# Reshaping a nanobody interface on KRAB-A domain-containing protein 2-like

A helical threonine stood out at this site on KRAB-A domain-containing protein 2-like, from Polyphaga, because much of the starting nanobody's CDR2 gathered around it. CDR1 and CDR3 reached a neighboring loop and the helix that followed.

Target sequence: MEKEEPLSDMKNRFNNRLTELVSVKSQNSQIFTKTAYMEMIKKVKNSKSKQTNKTPSDYQRLRRFDVMTIREVEKLIVPVKEDNVIKYYVHTEEIFDTLRDLHITIGHGGRNRMEKEVHSKFKNITREMIVIYLNLCMTCQKKH

Starting nanobody: EVQLVESGGGLVQAGGSLRLSCVASGITVEEYILAWYRQPPGNERDWVATILLENLAYADSVKGRFTVSRDNAKNTLYLQMNSLEPEDTATYYCWDQANRIWGQGTLVTVSS

Predicted structure:
């Protein structure tokens, strides 16, 4: 019998393909390692704590980023507008698990459904990342 | 405050080798996504290689000839270029993905 690929192997294959994808010239998405993500959280908090004397860099940062605490974990988000829609930024070490969990939640839906759900919740997960994940998903591959 | 400075470019005969350096400040080379790109004369920048933590990726045109490495103590990214050909002639740039910062570039010219 063919062995099923362990989840850790799928994650490694995803992360290898992610490295190649980040390298292609396209990308308007701002992509972070975990370290870069945490440093941005610190910078955003520092910019917000200034009562006076914000620099132009502080204002530019605060146009793109905010920080929200969820269950004692700080998350980088797109600043919330009056529609109260929350969009998250993710770092490279969590993209695979994020895609996997969402895909399971929608019942292994197809590419269009997955893209809609991902883009409603996440700012910096691209269509290409979703395609990489779906090509690795054993359940979806078995369907055709 | 992030700054990337490339060096090591120059004129080399085909078949030769060069090592490029990219010295970083404001970030740590071992914990940020960094890449090498090159811009041939009159063309757009083309991707060469990327390092993301322990993962390396190379463009097909340079696989087997170019190697990326780091020296964490010097906060420096390297591009070792072997078996150079005239097609490798370009200005080489270091790129920080998270901060979207380019270095100033270093020119490599490979003569026949």
């Amino acid at each position: 019998m063919e062995k099923e690929e362990p989840l850790s192997d799928m994650k490694n294959r995803f992360n290898n393909r992610l490295t190649e994808l980040v390298s292609v010239k396209s990308q308007n998405s701002q992509i972070f390692t975990k370290t870069a993500y945490m440093e941005m959280i610190k910078k955003v908090k520092n910019s917000k704590s200034k009562q006076t004397n914000k620099t132009p860099s502080d204002y530019q940062r605060l146009r793109r980023f905010d920080v929200m605490t969820i269950r004692e974990v700080e998350k980088l988000i797109v600043p919330v507008k009056e529609d109260n829609v929350i969009k998250y930024y993710v770092h490279t070490e969590e993209i695979f698990d994020t895609l996997r969990d969402l895909h399971i939640t929608i019942g292994h839906g197809g590419r269009n459904r997955m893209e809609k759900e991902v883009h409603s919740k996440f700012k910096n997960i691209t269509r290409e990342m979703i395609v990489i994940y779906l090509n690795l998903c054993m359940t979806c591959q078995k369907k055709h | 405050e992030v700054q990337l400075v490339e060096s090591g470019g120059g004129l080399v005969q085909a078949g030769g080798s060069l090592r490029l350096s990219c010295v970083a400040s404001g970030i740590t080379v071992e914990e940020y996504i960094l890449a090498w790109y090159r811009q041939p004369p009159g063309n757009e920048r083309d991707w060469v290689a990327t390092i993301l933590l322990e993962n390396l990726a190379y463009a097909d045109s340079v696989k087997g000839r170019f190697t990326v490495s780091r020296d964490n103590a010097k906060n420096t990214l390297y591009l070792q270029m072997n078996s150079l050909e005239p097609e490798d002639t370009a200005t080489y740039y270091c790129w920080d993905q998270a901060n979207r910062i380019w270095g100033q570039g270093t020119l490599v010219t490979v003569s026949s």

Nothing was tested at the bench: all structures and effects on binding were computed. Residues are numbered sequentially along each chain, not by an antibody scheme. Each design was built on and compared with the baseline, the best sequence up to that point.

## Design 1: L53I/A98K

In the binder, L53 of CDR2 rested against target T33 and E93, while A98 of CDR3 made a backbone hydrogen bond to target Q30. The design underperformed badly in silico and gave no reliable pose. A long lysine may have crowded the target loop, though the isoleucine could also have been responsible.

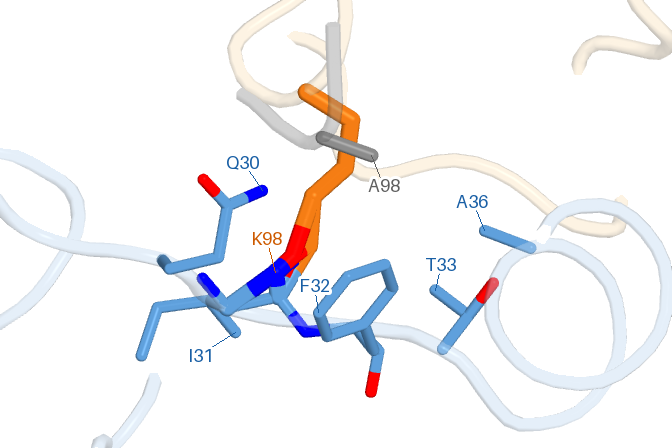
A98K beside target Q30, I31 and F32, with the old side chain in gray, the new one in orange and target residues in blue. Only one of the repeated predictions is pictured each time, with dashes for its possible hydrogen bonds; the discussion ignores those that don't recur across predictions.

## Design 2: E31M/T50S

The binder's E31, in CDR1, touched target T35 and made a backbone hydrogen bond to T33. Its T50, in CDR2, met target T19 and hydrogen-bonded to S23. The pair was predicted to be strongly deleterious, leaving the complex uncertain. Serine kept the hydroxyl but lacked threonine's methyl group, so lost packing was one possible cause.

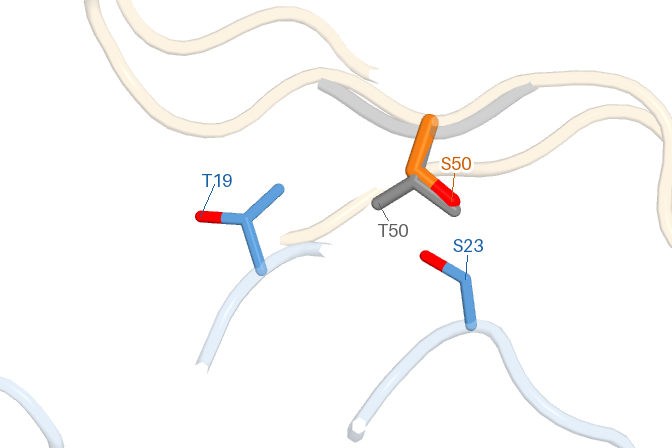
T50S near target T19 and S23, laid onto the baseline pose.

## Design 3: L53A/N99T

These mutations shortened binder L53, which lay on target T33 and E93, and replaced CDR3 residue N99, which grazed target K43. The design underperformed in silico. No dependable pose emerged to show whether the smaller residue at 53 or the branched one at 99 was the cause.

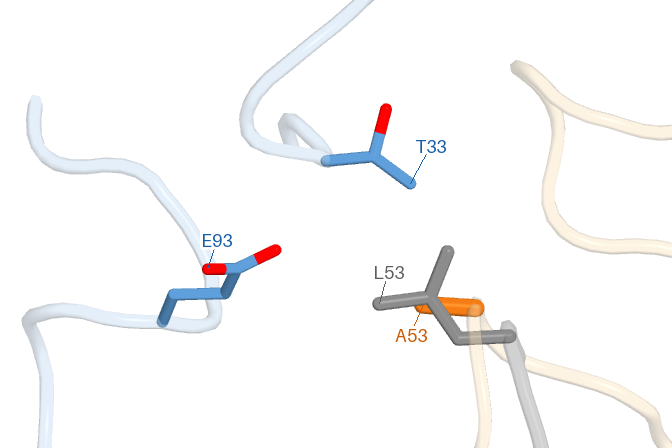
L53A with target T33 and E93.

## Design 4: I33F/N99K

Binder I33, in CDR1, nestled against target I31 and T33, and binder N99 sat at the edge of target K43. A large deleterious effect was predicted, with no trustworthy binding mode. The phenyl ring may have been too bulky, and the new lysine may have repelled K43.

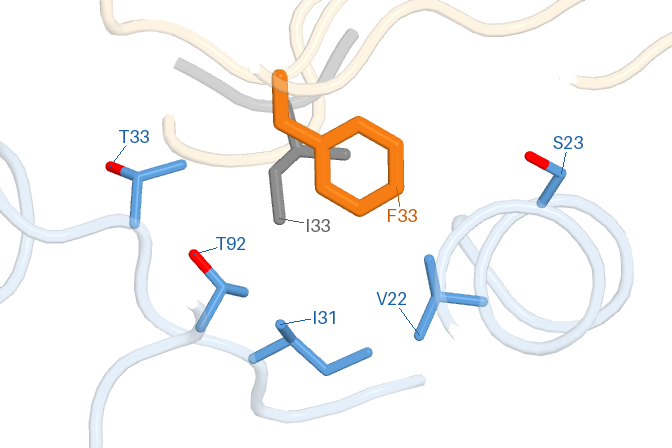
I33F among target V22, I31 and T33.

## Design 5: T50Y/L52H/R100T

Binder T50 and L52 both leaned on target T19, with T50 also hydrogen-bonded to S23. In CDR3, R100 hydrogen-bonded to the backbone of target Q27. This design fell far short of the baseline in silico and could not be placed with confidence. Adding rings around T19 plausibly overfilled a snug patch.

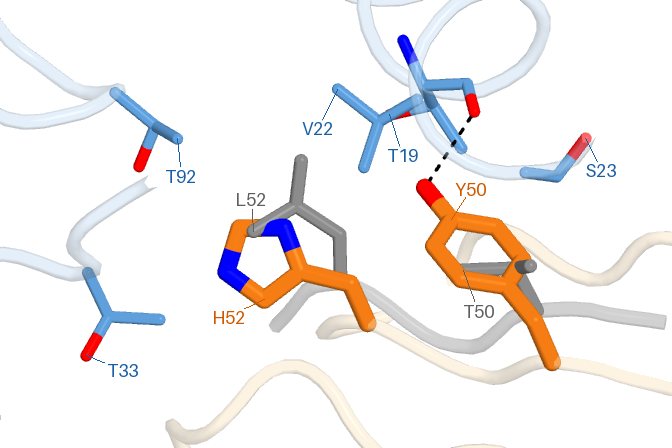
T50Y/L52H around target T19, V22 and S23.

## Design 6: A57Y/A98G/R100V

Binder A57, in CDR2, sat against target T19 and E20, while A98 and R100 hydrogen-bonded to target Q30 and Q27, respectively. The combination was predicted to be highly deleterious, and its pose was unresolved. Tyrosine may have clashed with the helix, or glycine may have loosened CDR3.

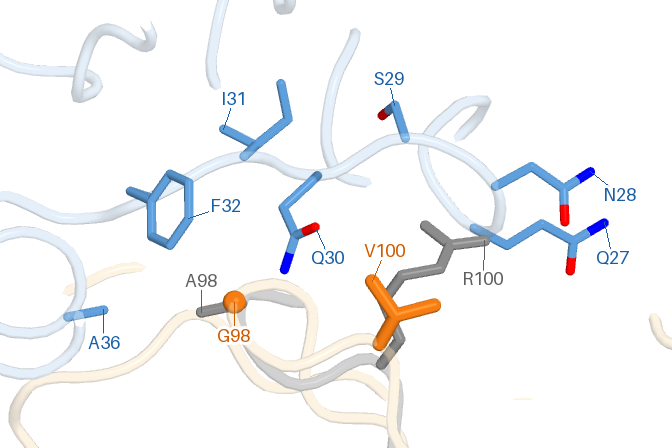
A98G/R100V along target Q27, S29 and Q30.

## Design 7: W95F/Q97L

Both mutations lay in CDR3, where W95 had no lasting target contact and Q97 touched target V22. The design outperformed the starting nanobody in silico and became the baseline.

F95 still made no stable contact, and L97 stayed against V22. Elsewhere, binder W47 gained contact with target E20, and binder R100 hydrogen-bonded to the backbone of target S29. Leucine probably suited the nonpolar valine better than a polar amide did, although W95F may have helped indirectly.

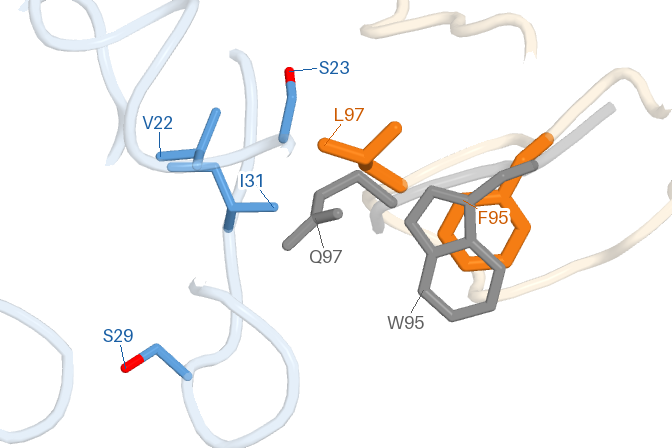
W95F/Q97L with target V22, S23 and I31.

## Design 8: E31H/L52I/L53E

In this baseline, binder E31 hydrogen-bonded to target T33 and T35, L52 touched target T19 and T92, and L53 met target E93. Together, the mutations were predicted to be deleterious.

H31 kept the backbone bond to T33 and still touched T35, but without a hydrogen bond. I52 reached only T19, and E53 brought a negative charge close to E93. CDR3 gained contacts along target Q30 to F32, while binder W47, T50 and N55 lost contacts with the helix bearing T19. Charge repulsion may have contributed, but no mutation was isolated.

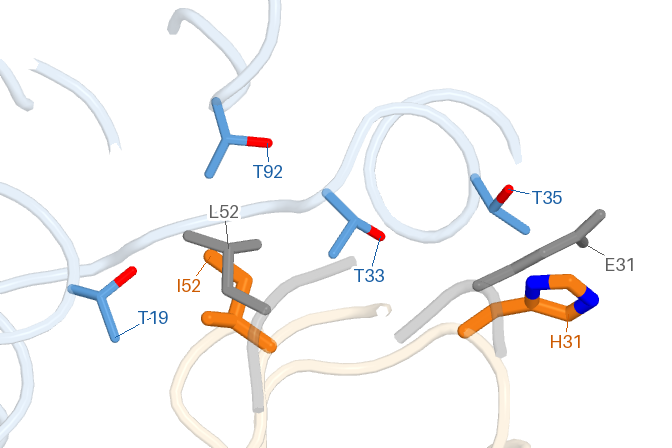
E31H/L52I with target T19, T33, T35 and T92.

## Design 9: I33A/A35Q

Binder I33 lay against target I31 and T33, whereas nearby binder A35 had no persistent contact. This pair was predicted to be beneficial and was carried into the baseline.

A33 only brushed T33, but Q35 hydrogen-bonded to the backbone of target V22. Binder L53 and A98 gained contact with target T33 and F32, respectively, while losses included the hydrogen bond from framework Y37 to target S23. Shrinking one side chain may have made room for the other to reach a backbone partner.

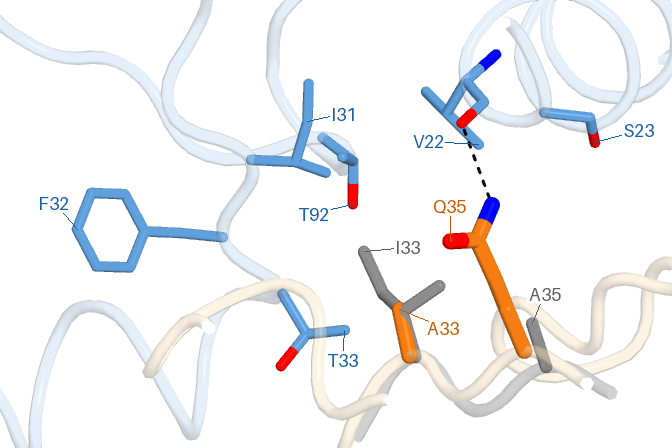
I33A/A35Q facing target V22, I31 and T33.

## Design 10: Y32N/L97I/N99G

Binder Y32, in CDR1, covered target A36, L97 now rested on target I31, and N99 hydrogen-bonded to target K43. The design underperformed by a wide margin in silico, with no credible pose. Losing the ring, reshaping the leucine or removing the hydrogen bond could each have mattered.

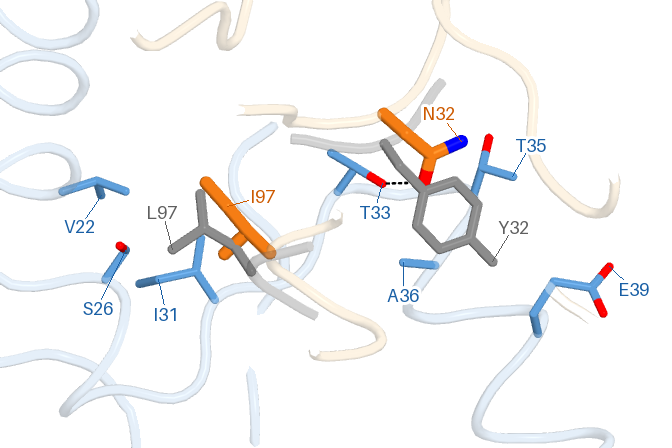
Y32N/L97I near target V22, I31 and A36.

## Design 11: Y32F/R100W

Binder Y32 touched target A36, and binder R100 sat near the similarly charged target R64. The predicted effect was deleterious.

The binder's F32 kept A36 and added target E39, while W100 spread across target V24, S26, Q27, S29 and Q30. These contacts did not explain the result. Covering a mostly polar loop with a large ring may have brought little benefit, or the tyrosine hydroxyl may have been missed.

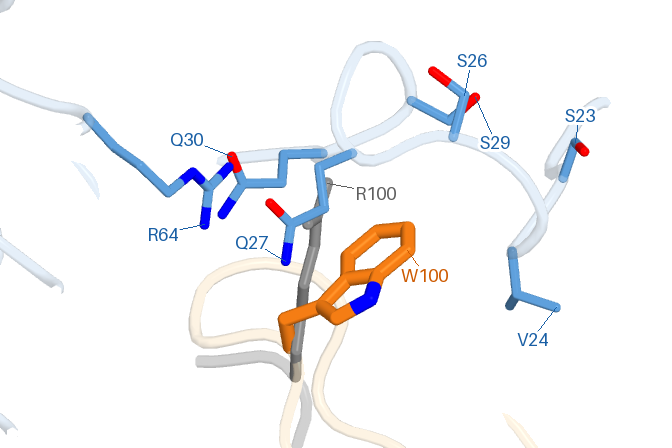
R100W beside target V24, S26, Q27, S29 and Q30.

## Design 12: L52Q/L56N

In CDR2, L52 spanned target T19 and T92, and L56 skimmed T19. Replacing both was predicted to be severely deleterious, and the binder's placement became unreliable. Polar amides were probably poor substitutes for leucines beside the threonine methyl groups.

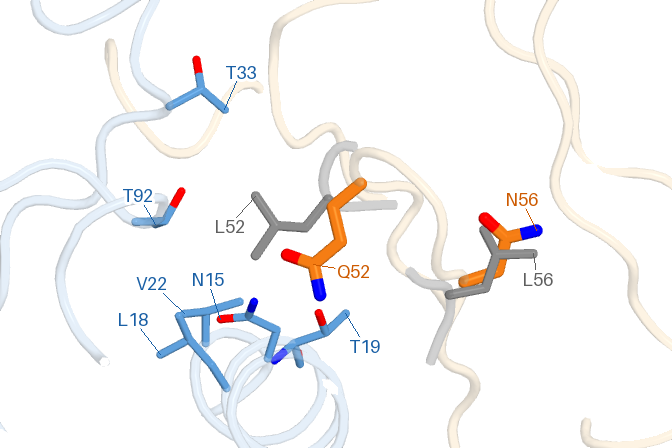
L52Q/L56N near target T19 and T92, superposed on the baseline pose.

## Design 13: N55D/L97G

Binder N55, in CDR2, contacted target T19, and binder L97 contacted target I31. In silico, the design underperformed heavily and found no convincing pose. Glycine removed the hydrophobic side chain at 97 altogether, a likely cost, though the new charge at 55 could have added to it.

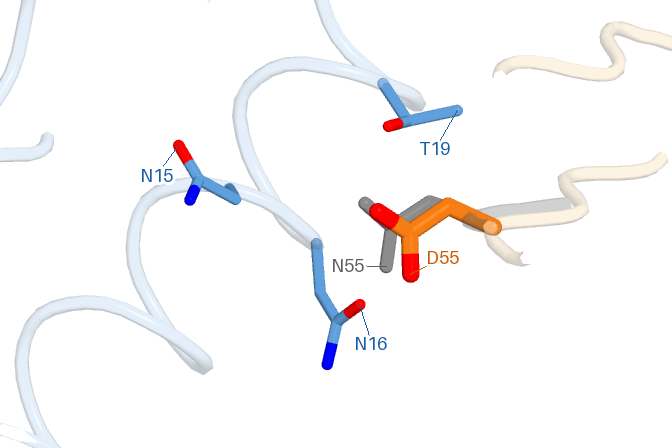
N55D near target N15, N16 and T19, laid onto the baseline pose.

## Design 14: N55L/A98E

Binder N55 bordered target T19, while binder A98 hydrogen-bonded through its backbone to target Q30 and touched F32. The mutations were predicted to be strongly deleterious, with no well-defined complex. A charged glutamate may have fitted poorly beside the phenylalanine, but N55L remained a possible cause.

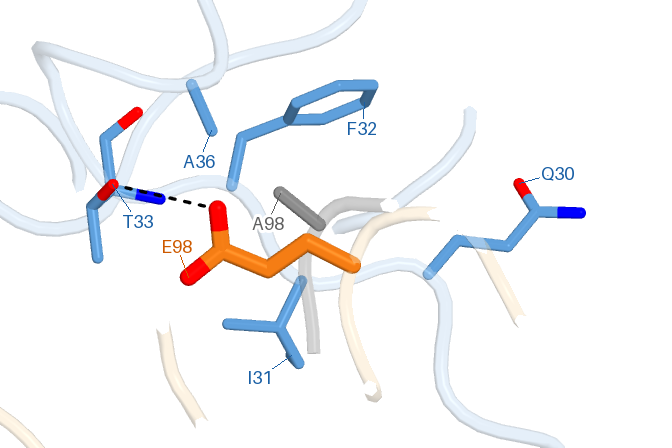
A98E beside target Q30, I31 and F32.

## Design 15: E31H/L52I/N99D

Binder E31 engaged target T33 and T35, L52 touched target T19 and T92, and N99 hydrogen-bonded to target K43. This design outperformed the baseline in silico and replaced it.

H31 preserved the contacts with T33 and T35, I52 kept only T19, and D99 formed a salt bridge with K43. Binder R100 also gained contact with target Q30. The charge pair was the most plausible source of the gain. E31H/L52I had also appeared in design 8, but with a different partner mutation and baseline, so the comparison did not isolate N99D.

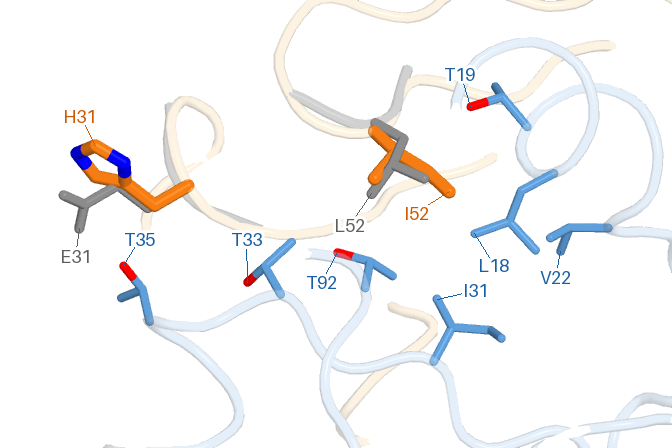
E31H/L52I with target T19, T33 and T35.

## Design 16: Y32S/N55Y/A57Y

Binder Y32 lay over target A36, N55 touched target T19, and A57 met both T19 and E20. A steep drop in silico followed, along with an uncertain pose. The design removed a ring from CDR1 and added rings to CDR2, possibly leaving a gap in one place and crowding the other.

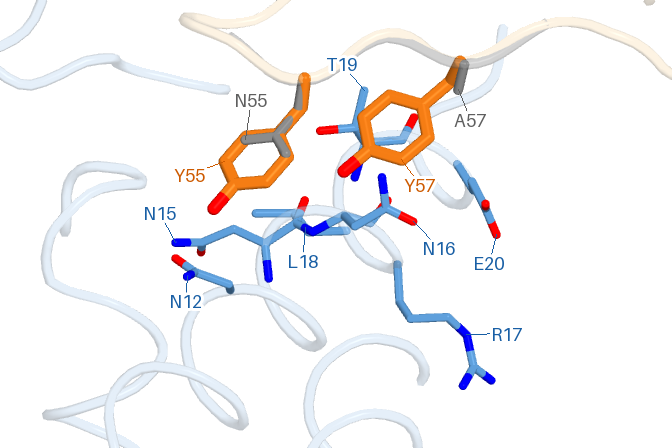
N55Y/A57Y along target N15, N16, T19 and E20, overlaid on the baseline pose.

## Design 17: T28S/L53E

Binder T28, in CDR1, had no consistent target contact, while L53 lay against target T33 and E93. The pair was predicted to be about neutral, so the baseline stayed.

S28 remained uninvolved, and E53 again approached the like charge of E93. However, binder Y32 gained a hydrogen bond to target E39, and binder L97 gained a backbone bond with target I31. These may have offset the repulsion, which cautioned against blaming L53E alone for design 8.

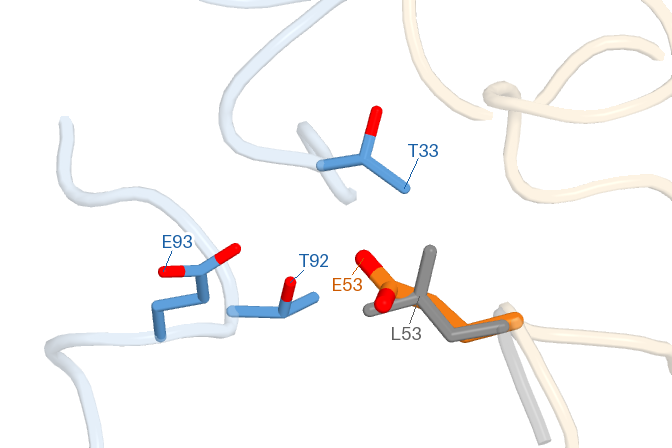
L53E with target T33, T92 and E93.

## Design 18: Y32H/L53R

Binder Y32 contacted target A36, and binder L53 contacted target T33 and E93. The design underperformed sharply in silico and lacked a reliable pose. Arginine could in principle have paired with E93, but its length, or the smaller, more polar ring at 32, may have outweighed any attraction.

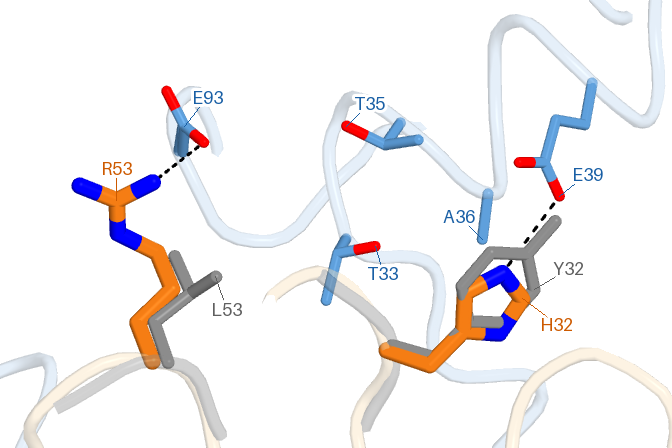
Y32H/L53R near target T33, A36, E39 and E93.

## The final design

Design 15 was the best overall, carrying E31H/I33A/A35Q/L52I/W95F/Q97L/N99D. It far outperformed the starting nanobody in silico, although its predicted interface was only moderately confident.

Final sequence: EVQLVESGGGLVQAGGSLRLSCVASGITVEHYALQWYRQPPGNERDWVATIILENLAYADSVKGRFTVSRDNAKNTLYLQMNSLEPEDTATYYCFDLADRIWGQGTLVTVSS

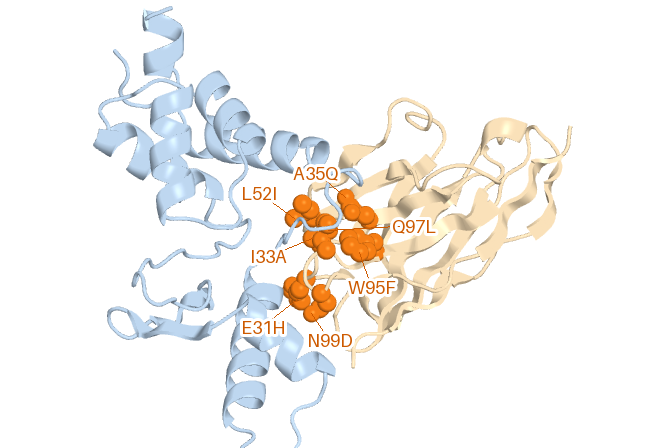
The final complex, with the target in pale blue, the binder in pale orange and side chains that differ from the start as orange spheres.

## What the predictions favored

Around target T19, the predictions favored compact CDR2 side chains: T50, I52, N55 and A57. Designs that added rings there, or put amides in place of the leucines at 52 and 56, fared poorly. Binder L53 covered target T33 and E93, and no design replacing it improved on its baseline. Framework W47 rested against target S23.

In CDR3, they favored leucine at 97 against target V22 and I31, alanine at 98 for close backbone bonding to target Q30 and I31, and aspartate at 99 opposite target K43. Binder R100 stayed despite its proximity to target R64.

In CDR1, position 31 held its backbone bond to target T33 with either glutamate or histidine, and tyrosine at 32 was preferred over target A36. A small residue at 33 worked alongside glutamine at 35, although the glutamine's hydrogen bond was not among the final contacts.

The predictions argued against bulk at binder positions 33 and 57, small or polar replacements for Y32, glycine at 97 or 98, long charged residues at 98, and lysine facing target K43. Because every design combined mutations, these preferences remained inferences about individual positions.